The target is an ASCH domain-containing protein from the Patescibacteria group. Its site spans strands bearing I28 and neighbouring residues, a tyrosine-bearing helix and several charged loops.

Target sequence: MKADISIGFASNLVPLILDGSKTLTYRIGDKYDFLQVGDEVDMRDSSNDKVFSKVKIVEKDYTIFKDLPTDKVGHEVYSSKEEQRATFEKYYGEVKDDDKILILGFTVIEKY

Starting binder, a 63-residue minibinder with three helices: VNLTPLERRVYEFFRDRYSEDLGARMIRNAIRIMREAGRPVDESSVDDLVDVIERLEDEFGAQ

A model of the two together, with the target as the first chain:
């Protein structure tokens, strides 16, 4: 585990992670590919760069955007694939059906 | 995909995280975001664009 890497989240997700309703995150790109099941990692609020919890990674999986569910338990629900694509494209620009998606599952082990 | 000189300099910070194709899409999105915010985008913008992309990576955890 790299000591100085934390996983960033939008501020509105912090309560969902702390209360356990959000247990999954999806990412494009390779920034977090080094994380493995069993790793402990800090979670950071991107609005103020404050670490708000430590989690253990309990799931790591890959899929492609076309196959990513819109309603997977532990993640925010998208109303449609179109809404999911529009959301991804806000952050990543154009998203292609075969773009690789990392799915990380986590459980909170410390709250700060 | 053909990266402009500015885009290539930004991409150097991410070459181990993204393919050139995906990187180009993310950099162009960051440029669009800066321009929509009224911020200039030129050869001095490399660090700002890197910051925008890294914030986007973080905030996407919302989705």
């Amino acid at each position: 585990m790299k000591a100085d890497i934390s996983i960033g989240f939008a501020s509105n997700l912090v309560p969902l992670i702390l209360d356990g309703s959000k247990t999954l995150t999806y990412r494009i790109g390779d920034k977090y590919d080094f994380l493995q099941v069993g790793d402990e990692v800090d979670m950071r609020d991107s609005s103020n760069d404050k670490v708000f919890s430590k989690v253990k990674i309990v799931e790591k999986d890959y899929t492609i955007f076309k196959d990513l569910p819109t309603d997977k338990v532990g993640h925010e629900v998208y109303s449609s694939k179109e809404e999911q694509r529009a959301t991804f494209e806000k952050y990543y620009g154009e998203v292609k059906d075969d773009d690789k998606i990392l799915i990380l599952g986590f459980t909170v082990i410390e709250k700060y | 995909v053909n990266l402009t000189p500015l885009e290539r300099r930004v991409y150097e910070f991410f070459r181990d995280r993204y393919s050139e194709d995906l990187g180009a899409r993310m950099i162009r999105n960051a440029i669009r975001i800066m321009r929509e915010a009224g911020r200039p985008v030129d050869e001095s913008s490399v660090d700002d664009l890197v910051d925008v992309i890294e914030r986007l990576e973080d905030e996407f955890g919302a989705q």

All structures, and the effect of every edit, were inferred by computation rather than measured. Each variant was made from, and compared with, the best design so far, called the baseline.

## Variant 1: R17D

On this prediction, R17D would make binding stronger. In the binder's first helix, R17 had sat beside the target's positive K31. Aspartate kept the backbone hydrogen bond to target D30, added one to K31 and formed a salt bridge with K2. Replacing repulsion with attraction probably explained the gain, and the edit was carried forward.

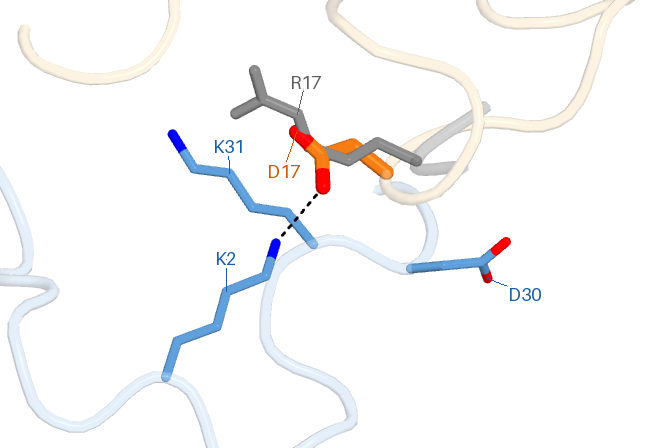
R17D beside target K2, D30 and K31, with the old side chain gray, the new one orange and target residues blue. The close-ups each come from a single predicted structure, whose polar contacts are dashed; the description keeps to bonds found in a majority of the models.

## Variant 2: D17R, D21A, E59L, F60L

These changes greatly hurt predicted binding. D17R restored the repulsion with target K31, and D21A, in the second helix, removed a salt bridge to target K96. In the third helix, L59 and L60 both lay against target Y91. The electrostatic losses were plausible causes, though not separated from the other edits.

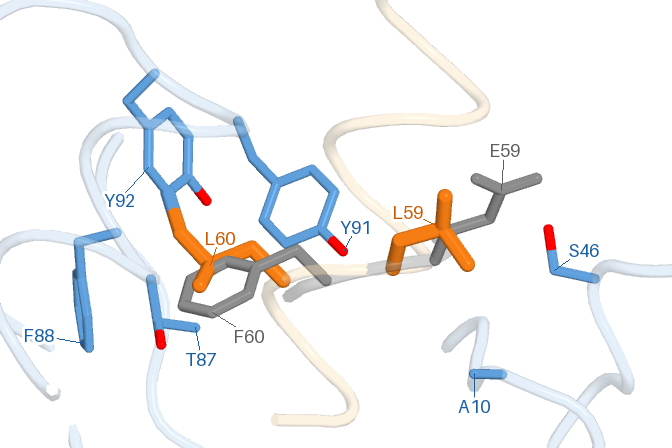
F60L and E59L near target A10, F88, Y91 and Y92.

## Variant 3: E57L

The E57L variant showed essentially unchanged predicted binding. This third-helix position traded a salt bridge with target K31 for nonpolar contact with Y92, and the two may have balanced. The baseline kept E57.

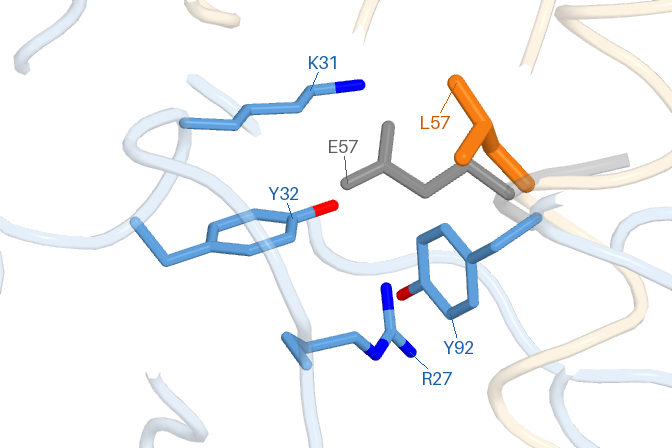
E57L near target R27, K31 and Y92.

## Variant 4: E43L, F60A, Q63N

This binder was predicted to bind more strongly than the baseline. Loop position 43 made no lasting target contact in either form. The smaller A60 gave up target T87 and F88 and settled against Y91 and Y92. Terminal residue 63 exchanged a backbone hydrogen bond with target Y26 for bonds to Y78 and Y91. Less bulk may have let the third helix seat better, but no edit was isolated here. All three were kept.

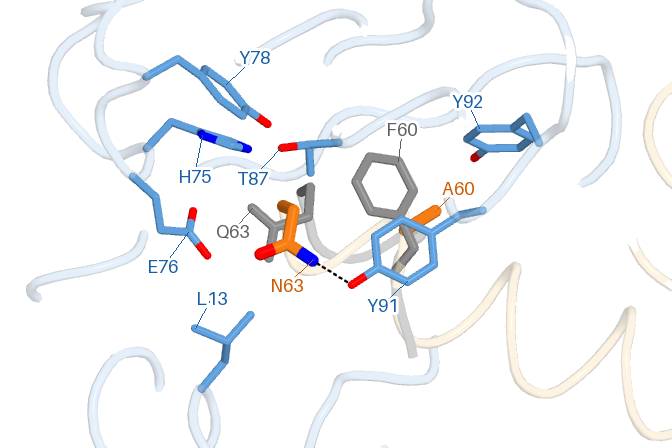
Q63N and F60A near target Y78, T87, Y91 and Y92.

## Variant 5: S19E, D21L, R55Q

On this prediction, these edits would make binding much weaker. Loop residue E19 brought negative charge near target D30, and L21 lost the salt bridge to K96. In the third helix, Q55 still hydrogen-bonded to target S46 but could not pair with D49 as arginine had. Any of these could have contributed. The baseline stood.

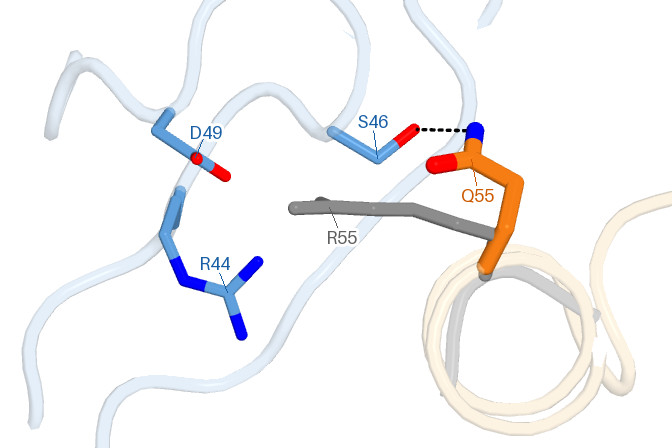
R55Q near target R44, S46 and D49.

## Variant 6: D17H, E57F, D58L

These changes sharply hurt modelled binding. H17 lost the backbone bond to target K31, F57 gave up salt bridges to R27 and K31, and L58 lost its pairing with R44. Stripping acids from a binder surface that faced basic residues probably cost more than new contacts elsewhere repaid.

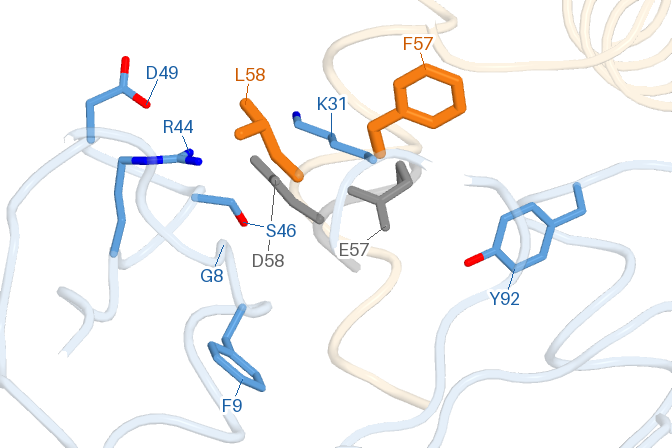
D58L and E57F near target K31, R44 and S46.

## Variant 7: L3M, P5E, I33V, E59M

This variant showed better predicted binding. Binder positions 3 and 5 stayed off the interface, and V33 lost a glancing contact with target K90. M59 rested on target A10 and Y91 as glutamate had, and an uncharged chain may have suited that nonpolar patch better. The contacts did not single out a cause. All four edits entered the baseline.

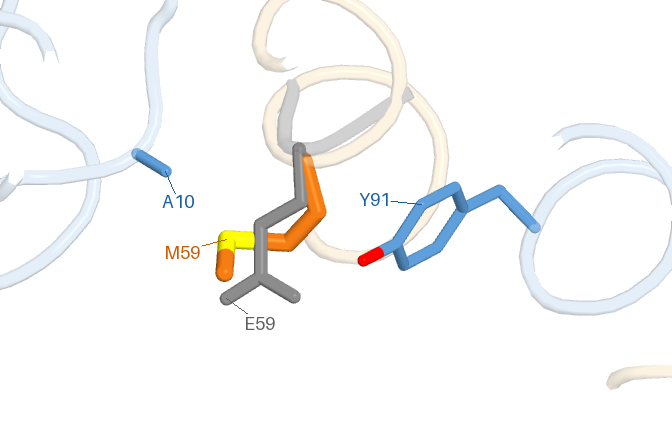
E59M beside target A10 and Y91.

## Variant 8: D58P

This binder was predicted to bind more weakly than the baseline. D58 had formed a salt bridge with target R44 and a hydrogen bond with S46; proline retained only contact with G8. Proline can also distort a helix, perhaps explaining why binder G61 lost its bond to target K22.

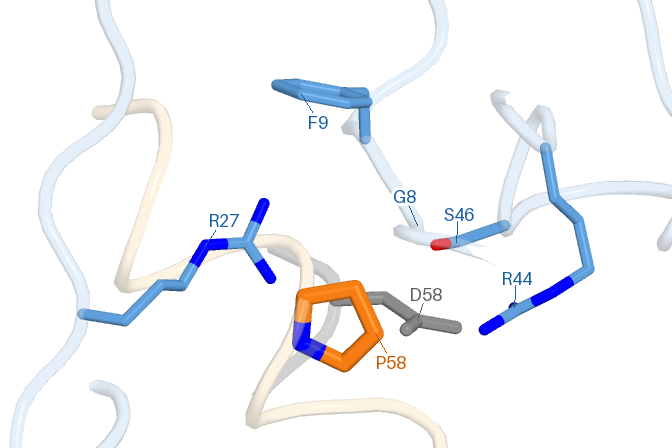
D58P near target G8, R44 and S46.

## Variant 9: R25V

On this prediction, R25V would make binding far weaker. From the second helix, R25 had lain along target E94 and K96, hydrogen-bonded to the E94 backbone and formed a salt bridge with D99. Valine lacks both the reach and the charge for this. The complex could no longer be placed reliably, so its new contacts were unknown.

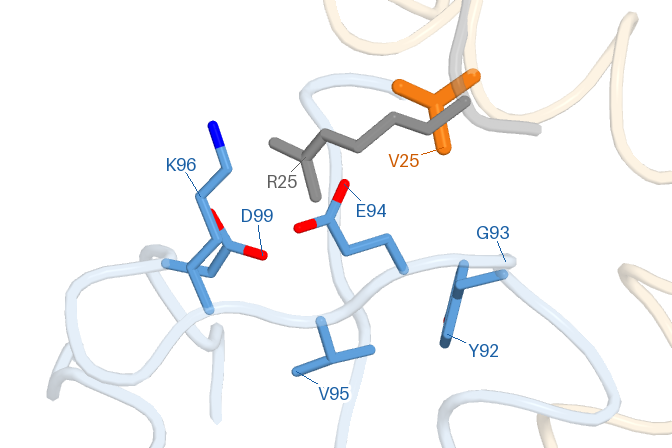
R25V near target E94, K96 and D99.

## Variant 10: R25M, D58F, A62F

These changes severely hurt predicted binding, and again no trustworthy arrangement emerged. They removed the charges that had paired with target D99 and R44, and put a ring where A62 had touched target L13. Losing R25 might have sufficed, but the edits were not separated.

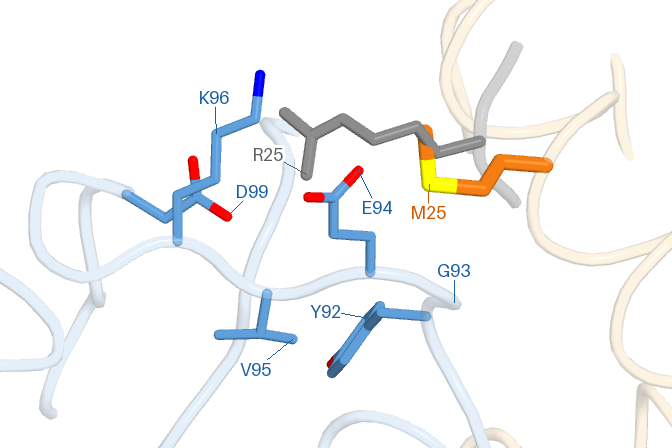
R25M near target E94, K96 and D99.

## Variant 11: A60Y

The A60Y variant showed much poorer predicted binding. Alanine had fitted against target Y91 and Y92, whereas tyrosine lay against K90 and Y91. Despite new contacts with Y91 elsewhere, binder N29 lost Y92 and R55 lost its bond to S46, suggesting that the ring displaced the binder.

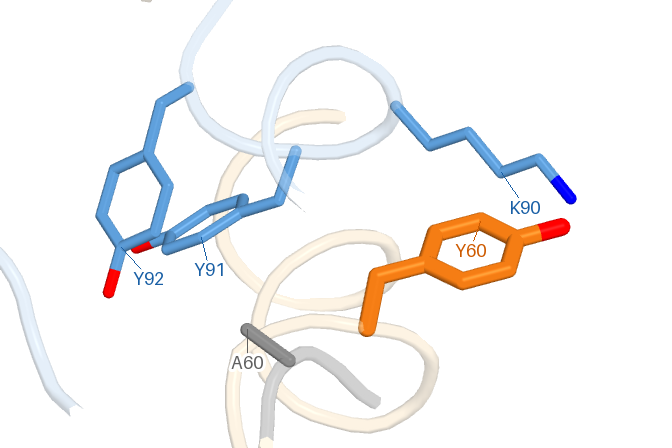
A60Y beside target K90, Y91 and Y92.

## Variant 12: N29W

This binder was predicted to bind about as strongly as the baseline. In the second helix, tryptophan preserved asparagine's hydrogen bond to the target K90 backbone and its contacts with Y92 and G93, while also leaning on K90. There seemed to be room for bulk but no reward, and N29 stayed.

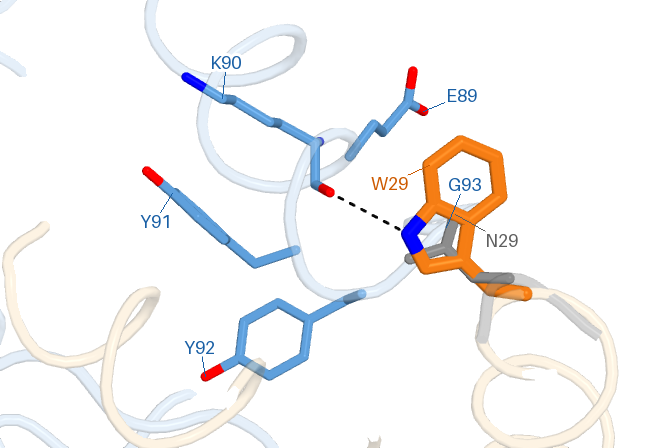
N29W near target K90, Y92 and G93.

## Variant 13: A60F

On this prediction, A60F would make binding much weaker. Restoring phenylalanine added contacts with target T87 and F88, but binder D58, M59 and G61 lost interactions with S46, A10 and K22, respectively. The ring apparently gained its own contacts at its neighbours' expense, suggesting that F60A had contributed to the earlier improvement.

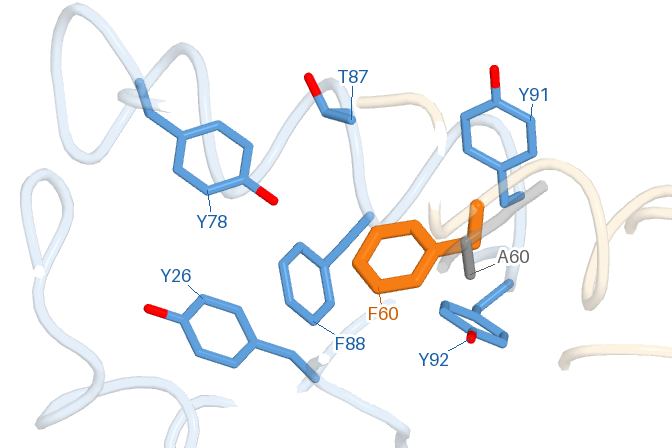
A60F near target T87, F88, Y91 and Y92.

## Variant 14: R25H

The R25H change greatly hurt predicted binding. Histidine still touched and hydrogen-bonded to target E94 but no longer reached K96 or D99. Shorter and mostly neutral, it probably could not replace arginine's salt bridge.

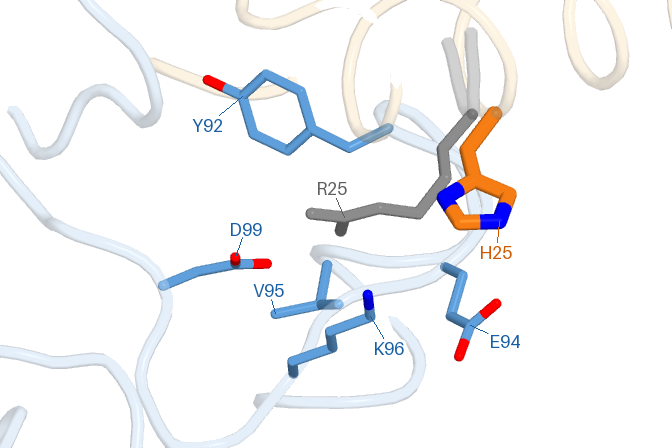
R25H near target E94, K96 and D99.

## Variant 15: N29S, A60W, A62V, N63Q

This variant showed far poorer predicted binding. S29 shifted its hydrogen bond from target K90 to Y91, W60 reached I28 and F88 but left Y91, and V62 added contact with A10. Q63 lost the backbone bonds to target H75 and Y78. Crowding at position 60 fitted the earlier results, although the blame could not be divided.

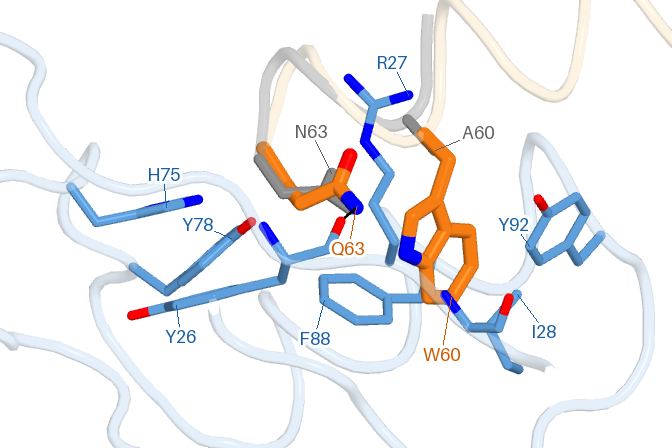
N63Q and A60W near target I28, H75, Y78, F88 and Y92.

## Variant 16: R55A, A62V, N63Q

This binder was predicted to bind far more weakly than the baseline. A55 lost the salt bridge to target D49 and the hydrogen bond to S46. V62 added contact with target Y91, but Q63 only brushed its surroundings, and binder E57 lost its pairing with target R27. Several losses may have combined.

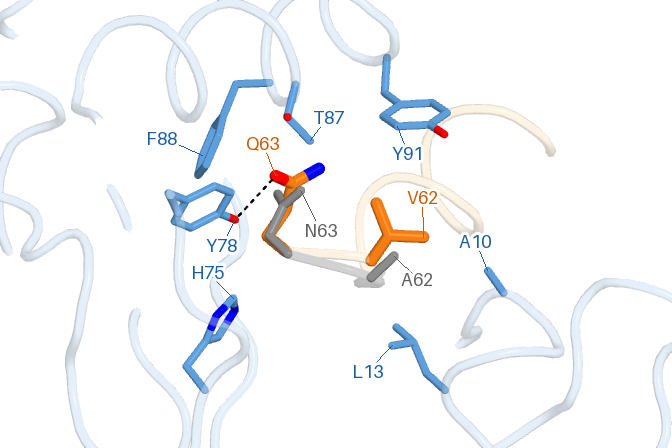
N63Q and A62V near target L13, H75, Y78 and Y91.

## The resulting design

Variant 7 was the best overall, carrying L3M, P5E, R17D, I33V, E43L, E59M, F60A and Q63N. It was predicted to bind far better than the start, with a confidently modelled interface.

Final sequence: VNMTELERRVYEFFRDDYSEDLGARMIRNAIRVMREAGRPVDLSSVDDLVDVIERLEDMAGAN

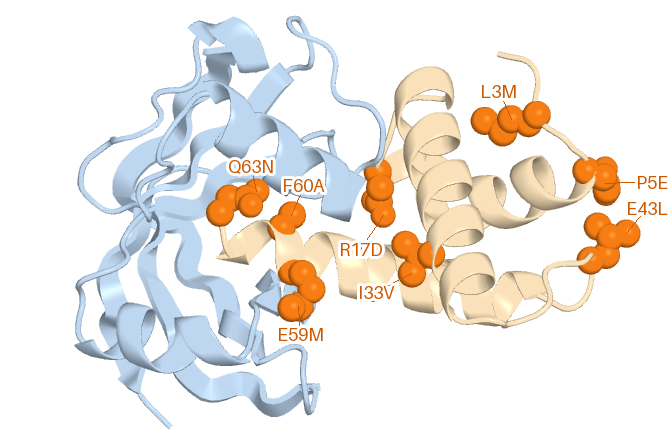
The final complex, with the target pale blue, the binder pale orange and side chains that differ from the start as orange spheres.

## What this target wants

The predictions favored matched charges around a closely fitted nonpolar centre. Single edits supported arginine at binder position 25, reaching target D99, and aspartate at 17 and 58, facing K31 and R44. Binder D21 and R55, paired with target K96 and D49, also looked worth keeping, though they were only changed alongside other residues.

At the centre, binder L22, M26, L56 and M59 covered target I28, Y91 and Y92, and position 60 did best as alanine. The predictions also favored retaining A62 and N63, on evidence from combined edits. Position 29 tolerated tryptophan and position 57 leucine, without gain.

The modelled results argued against aromatic bulk at 60, shorter or uncharged residues at 25, proline at 58 and positive charge at 17.